# A helical minibinder against a GatB/YqeY domain

The binder covers a mostly helical surface on a GatB/YqeY domain-containing protein from the Parcubacteria group, where charged side chains mix with aromatic and aliphatic ones. Every structure and outcome here is a computed prediction, and nothing has been measured in the lab.

Target: MTLQNRINDDYMAAFKQHETTAVDAYRMLKTAVKNAEIEARHELSDEETLAVVAKEAKRRRESIAMFTSGGRQDLATHEQAQLAVIEKYLPAQMSDDEISTIVTTVIADLNATPKEFGKVMSAAMAKIAGRADGTRVSAAVKARLK

Starting binder, 94 residues: GDELEELYDALKEFVKETLKAYKEGNFDKKELKKMEKSLEKVEKAYEEIKEKRLEKEEEEDEEEDEEVVKLEEAFYRELIRAVLIIQKIKKALQ

One side of the site includes target Tyr11, Phe15, Asp24, Arg27, Thr31 and Lys34, and faces the end of binder helix 2, the following loop and the start of helix 3. The rest of helix 3 runs across target Met66, Phe67 and Gly70. Each mutant is built on the running best and compared with it.

## The loop and its flanking helices

The first mutant, D65L, gives a large predicted gain. Binder Asp65 has no persistent contact, whereas leucine lies against target Arg27, and the salt bridge to target Lys34 passes from binder Glu63 to Glu66. Nonpolar contact probably helps, as may removing a charge from a very acidic stretch. This becomes the running best.

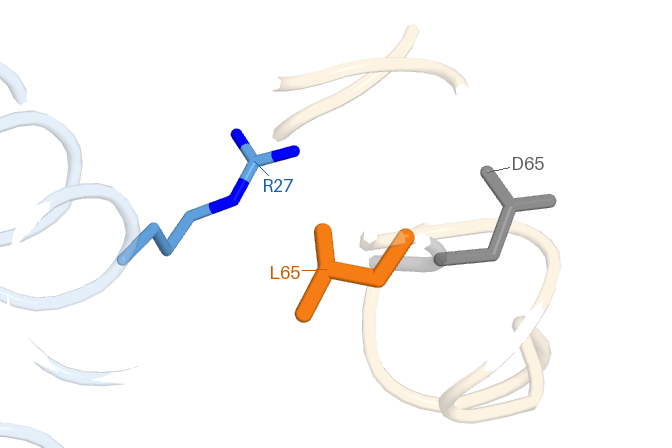
D65L beside target Arg27, with the old binder overlaid on the new pose; close-ups show old side chains gray, new ones orange and target residues blue. In every panel, a dashed line is a polar contact in that particular model; some don't hold up in repeat predictions, and the text doesn't count them.

With E58D, E66I and Q87H, predicted affinity increases. Binder Glu58 only grazes target Phe15, but Asp58 hydrogen-bonds to target Tyr11 and pairs with Arg27 and Lys30. Binder Ile66 gives up a salt bridge but lies against both target Thr31 and Lys34. Binder His87 adds hydrogen bonds to the backbone of target Ser69 and Gly70, while binder Leu65 leaves target Arg27. Credit cannot be divided among the three changes, and all carry forward.

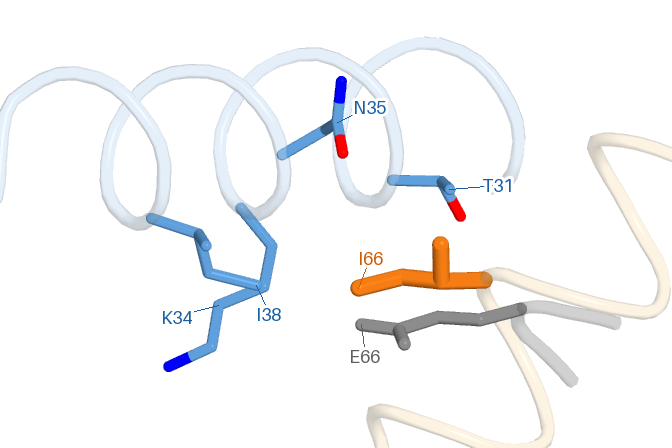
E66I with target Thr31, Lys34, Asn35 and Ile38.

For E55T with E62A, the predicted effect is strongly negative. No reliable pose emerges, so only the old contacts offer clues. Binder Glu55 just brushes target Phe15, while binder Glu62 lies along target Lys34 and forms a salt bridge with it. Losing that pairing is a plausible cause.

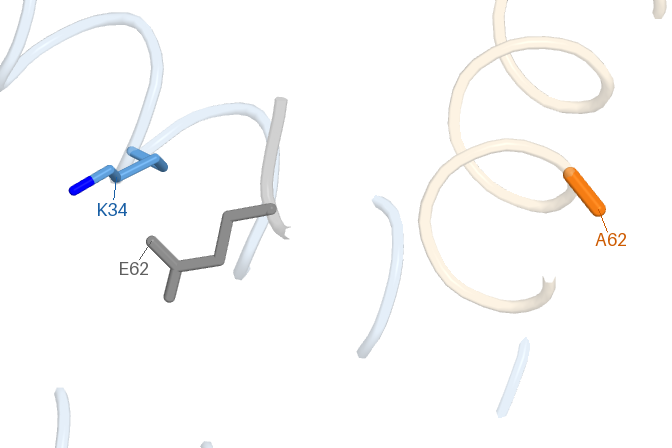
E62A overlaid on the earlier pose, near target Lys34.

L39M with L54I brings a large predicted loss, again without a trustworthy pose. Binder Leu39 hardly reaches target Arg72, and binder Leu54 rests on target Thr20, Val23 and Asp24. Isoleucine branches near the backbone and may suit this helix less well, but either change could be responsible.

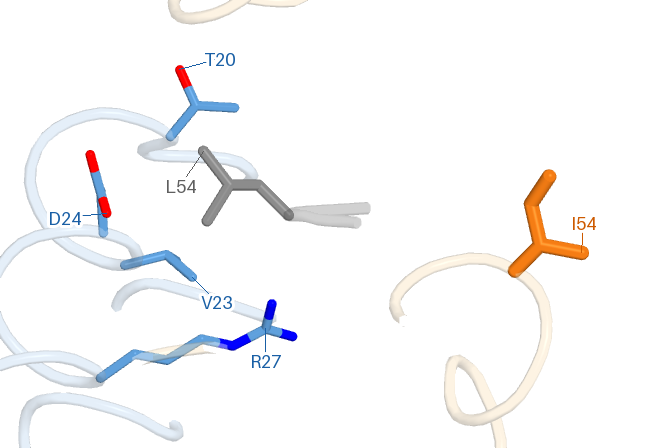
L54I overlaid on the earlier pose, with target Thr20, Val23, Asp24 and Arg27.

The mutant with E57R, Y76P and L84V is expected to be a much weaker binder. Binder Arg57 keeps the contact with target Phe15, but Pro76 loses the tyrosine's packing on target Phe67 and Glu79 and its hydrogen bond to Glu79. Binder Val84 skims only target Met66, where leucine also brushes Ser69 and Gly70. Proline may well distort helix 3.

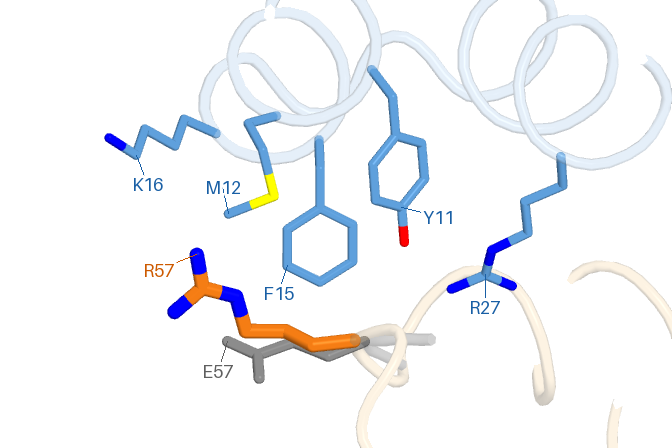
E57R with target Tyr11, Phe15 and Arg27.

Predicted affinity decreases with E57W and E62K. Binder residue 57 moves from target Phe15 to Tyr11 and Arg27, and several helix 2 contacts disappear. Binder Lys62 replaces the salt bridge to target Lys34 with a glancing contact between like charges, which again suggests that an acid belongs here.

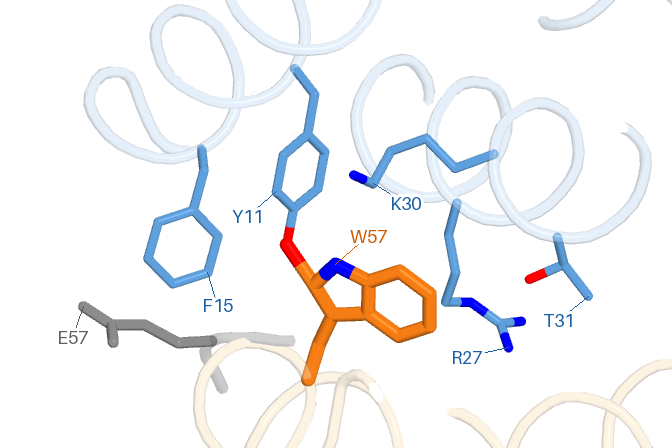
E57W with target Tyr11, Phe15, Arg27 and Lys30.

## Around the target's Phe67 and Gly70

E43K, L84T and H87F together are predicted to be very harmful, and the model finds no dependable pose. Lysine puts a positive charge where binder Glu43 pairs with target Arg72, and phenylalanine cannot make binder His87's hydrogen bonds to the target backbone. Threonine also replaces a good helix former at 84, so there are several suspects.

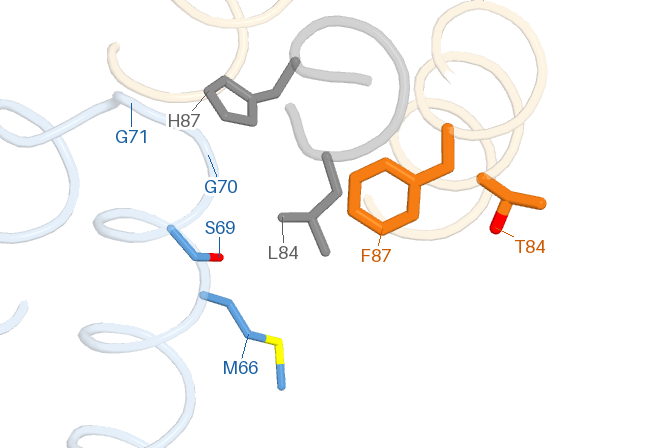
H87F and L84T overlaid on the earlier pose, with target Met66, Ser69 and Gly70.

Combining E57D, Y76N and L79A gives a predicted loss. Binder Asp57 no longer holds target Phe15, and Asn76 leaves target Phe67 and only grazes Glu79. Binder residue 79 makes marginal contact before and after. All three side chains are smaller, so reduced coverage is a reasonable explanation.

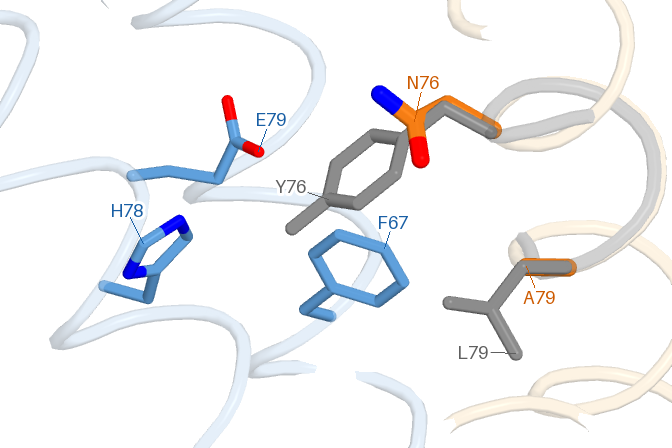
Y76N and L79A with target Phe67, His78 and Glu79.

## The margins of the site

E55Q with K70A is predicted to be harmless, though no improvement. Binder Glu55 and Lys70 lose faint contacts with target Phe15 and Asn35, respectively, which evidently contribute little. The running best stays as it is.

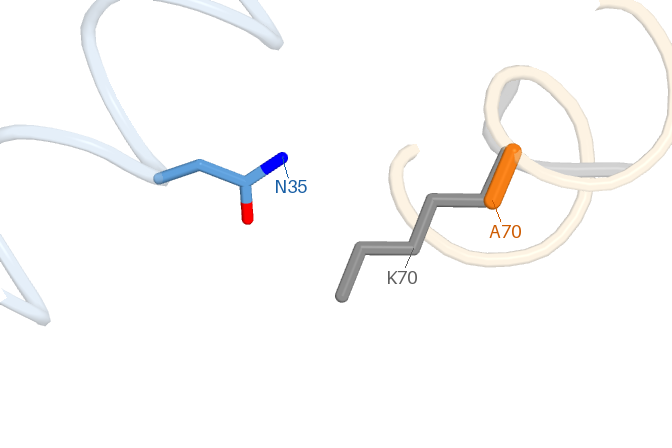
K70A near target Asn35.

L54D leaves predicted affinity about the same. Binder Asp54 keeps target Thr20, loses Val23 and sits near the like charge of Asp24. Backbone hydrogen bonds from binder Arg53 and Lys56 to target Arg27 also go, while binder Leu65 returns to that arginine. The contacts do not readily explain this tolerance, but leucine seems dispensable at 54. The change is not kept.

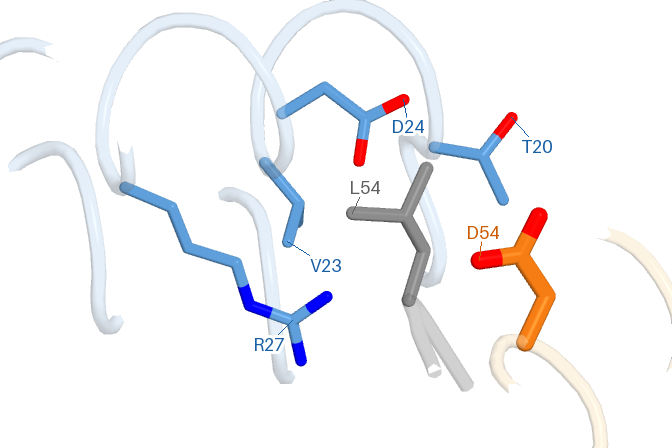
L54D with target Thr20, Val23, Asp24 and Arg27.

The predicted effect of L54Q with V69Q is negative. Binder Gln54 trades leucine's packing for a hydrogen bond to target Asp24, and Gln69 loses valine's contact with target Thr31. Since position 54 tolerates aspartate, losing the nonpolar contact at 69 is the likelier cause.

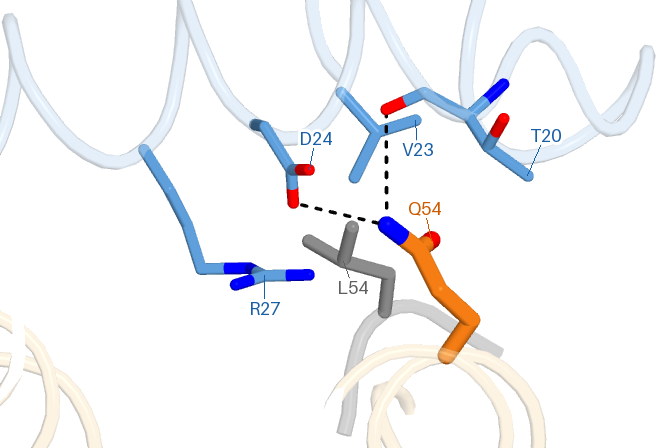
L54Q with target Thr20, Val23, Asp24 and Arg27.

## Helix 3 and its neighbors

With L39A, L65G and L84P, predicted affinity decreases sharply and the pose becomes uncertain. The three binder leucines make only light contact, with target Arg72, Thr31 and the Met66 region, respectively. Glycine and proline both tend to destabilize helices, so damage to the binder's fold is plausible.

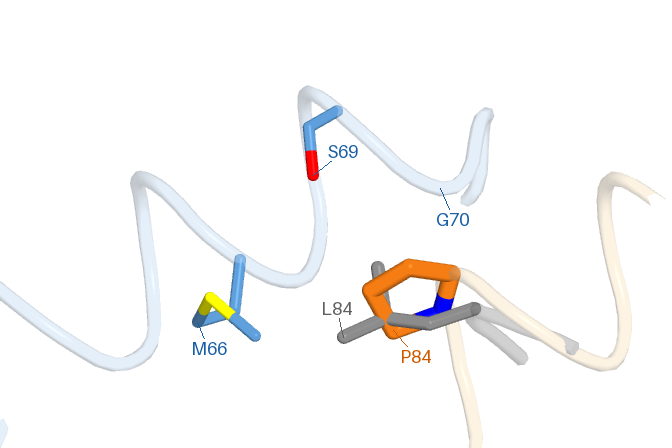
L84P near target Met66, Ser69 and Gly70.

E43D alone produces a predicted loss. Binder Asp43 still pairs with target Arg72, but farther away binder Lys56 loses its hydrogen bond to target Arg27 and binder Asp58 its salt bridge to target Lys30. The shorter acid may shift the pose or weaken helix 2. Keeping the charge is apparently not enough.

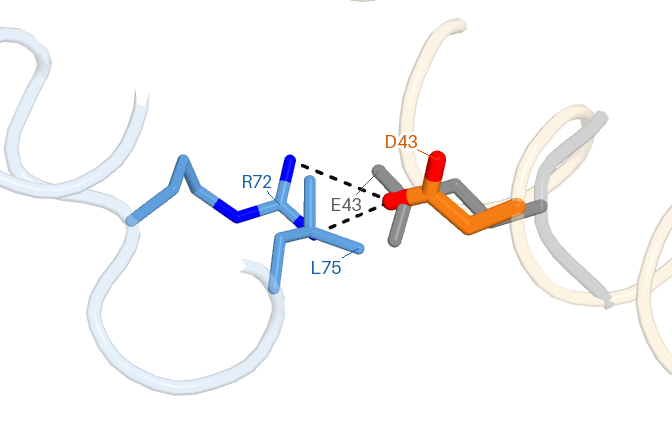
E43D with target Arg72 and Leu75.

E57L with V83F is expected to make a far weaker binder, and no credible pose results. Binder Glu57 normally rests on target Phe15, while binder Val83 nestles among target Phe67, Gly70 and Arg72. A phenyl ring may be too large for that space, although the loop change could contribute.

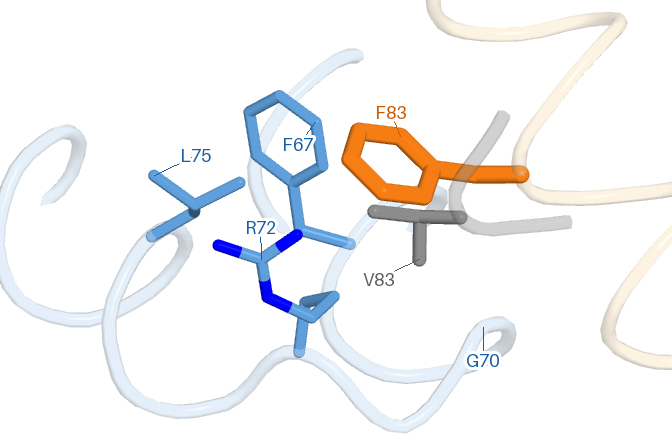
V83F with target Phe67, Gly70, Arg72 and Leu75.

E55A with L84K gives a large predicted loss, with no reliable placement on the target. Binder position 55 has already tolerated glutamine, which points toward 84. Binder Leu84 only skims target Met66, Ser69 and Gly70, so its role may include supporting the binder's own structure.

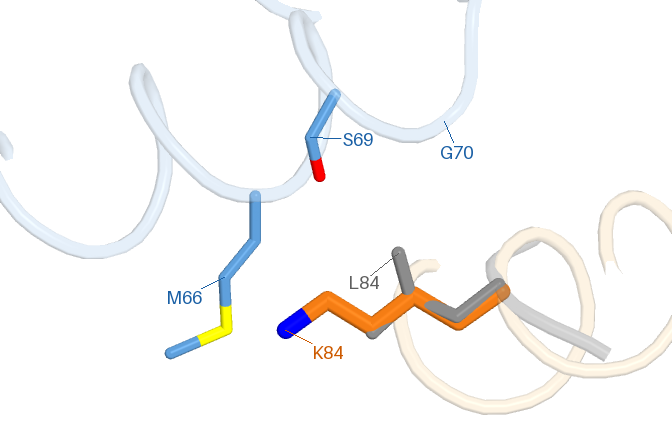
L84K overlaid on the earlier pose, with target Met66, Ser69 and Gly70.

For E55K with V69L, the predicted effect is neutral. Binder Lys55 has no lasting contact, and Leu69 keeps target Thr31 while also reaching Ala32, consistent with a nonpolar preference at 69. Binder Asp58 loses its salt bridges to target Arg27 and Lys30, so these may not be essential. Neither change carries forward.

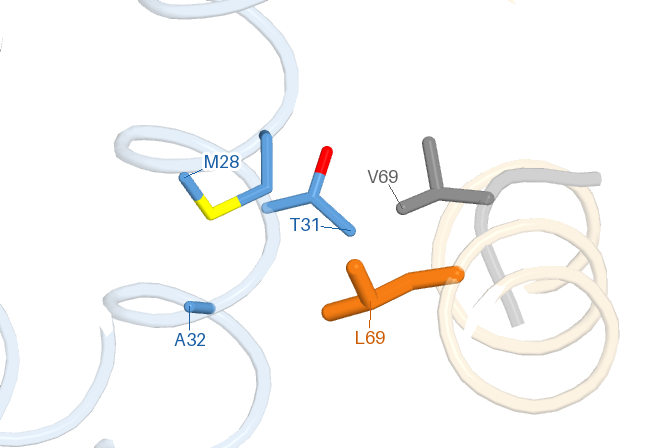
V69L with target Met28, Thr31 and Ala32.

E62D, E73D and L84F are predicted to be very harmful in combination. Binder Asp62 and Asp73 retain salt bridges to target Lys34 and Arg59, respectively, but Asp62 no longer packs along the lysine. Binder Phe84 settles on target Met66, and binder Asp58 loses its hydrogen bond to target Tyr11. Two aspartates may weaken the helix, or the larger ring may displace it.

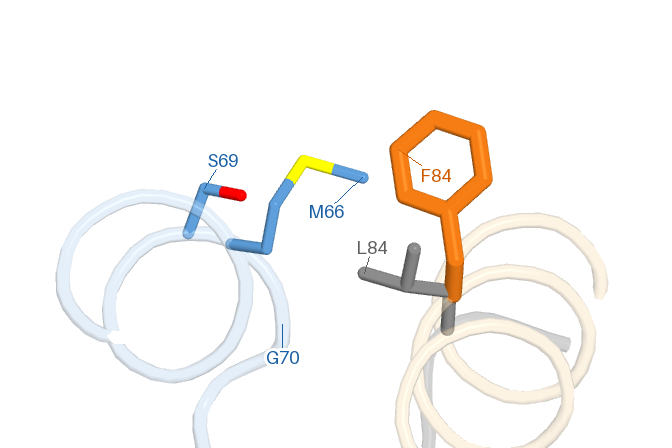
L84F with target Met66, Ser69 and Gly70.

K56M with Y76K is predicted to be helpful. Binder Met56 keeps the backbone hydrogen bond to target Arg27. Binder Lys76 gives up tyrosine's contact with target Phe67 but forms a salt bridge with target Glu79. It sits near the like charge of target Arg60, which now pairs with binder Glu73. This charge network plausibly explains the gain, though Met56 may contribute. The pair becomes the running best.

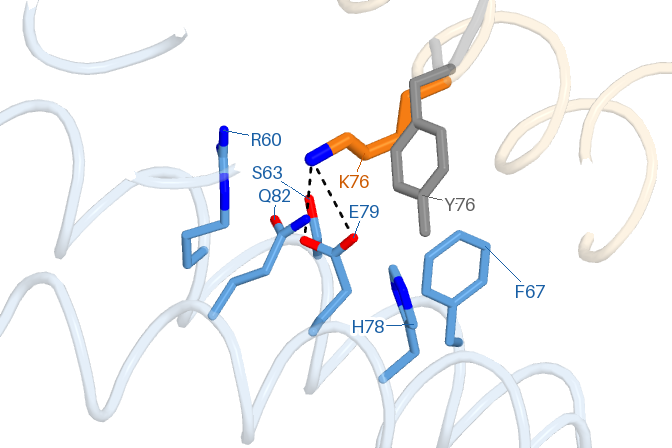
Y76K with target Arg60, Phe67, Glu79 and Gln82.

E64D makes no appreciable difference to predicted affinity. Neither acid at binder position 64 holds a steady target contact. Binder Leu65 gains contact with target Arg27 as binder Met56 loses its hydrogen bond there. The change is not kept.

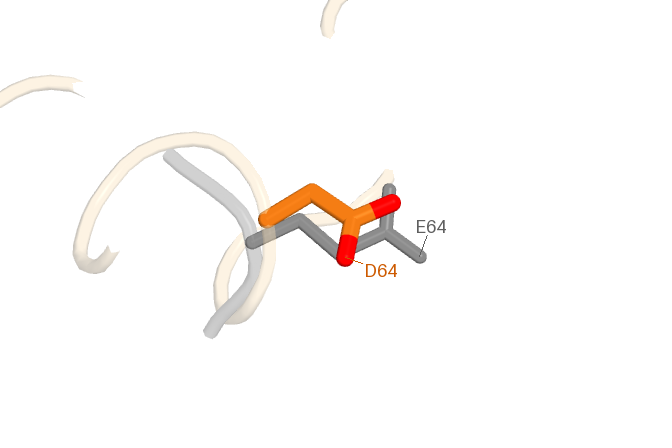
E64D, with no target residue close enough to be drawn.

## The whole interface

The best design carries K56M, E58D, D65L, E66I, Y76K and Q87H. It has a confidently modelled interface and a large predicted gain over the start.

Final binder: GDELEELYDALKEFVKETLKAYKEGNFDKKELKKMEKSLEKVEKAYEEIKEKRLEMEDEEDEEELIEVVKLEEAFKRELIRAVLIIHKIKKALQ

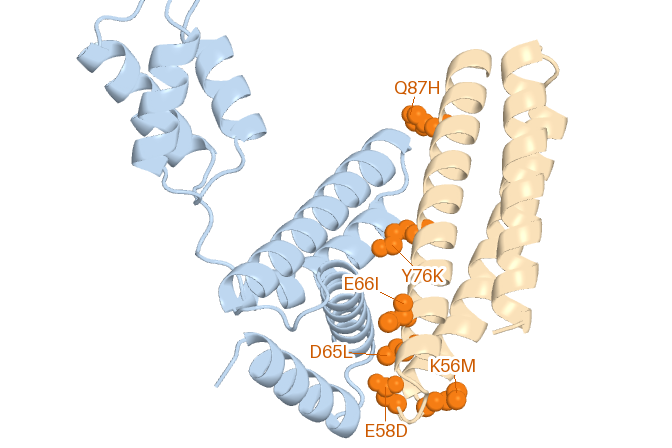
The final complex, with the target pale blue, the binder pale orange and side chains that differ from the start as orange spheres.

The predictions favor nonpolar binder residues at 65, 66 and 69, covering target Thr31 and neighboring Lys34, with Leu65 the only gain traced to a single change. Binder Leu79, Ile80 and a compact Val83 cover target Phe67, though their individual contributions are untested.

Around these patches, the models favor binder glutamates at 43, 62 and 73, facing target Arg72, Lys34 and Arg60, and a lysine at 76 facing target Glu79. Binder Asp58 offers a hydrogen bond to target Tyr11, and binder His87 bonds to the target backbone at Ser69 and Gly70. Apart from Glu43, these preferences rest on combined changes. Binder positions 54, 55, 64 and 70 tolerate at least some substitutions.

The predictions argue against proline or glycine in helix 3, a bulky ring at 83, and shortening or reversing the acids at 43 and 62. They also favor keeping binder Glu57 and Leu84: every mutant that replaces either is predicted to bind more weakly, although always alongside other changes.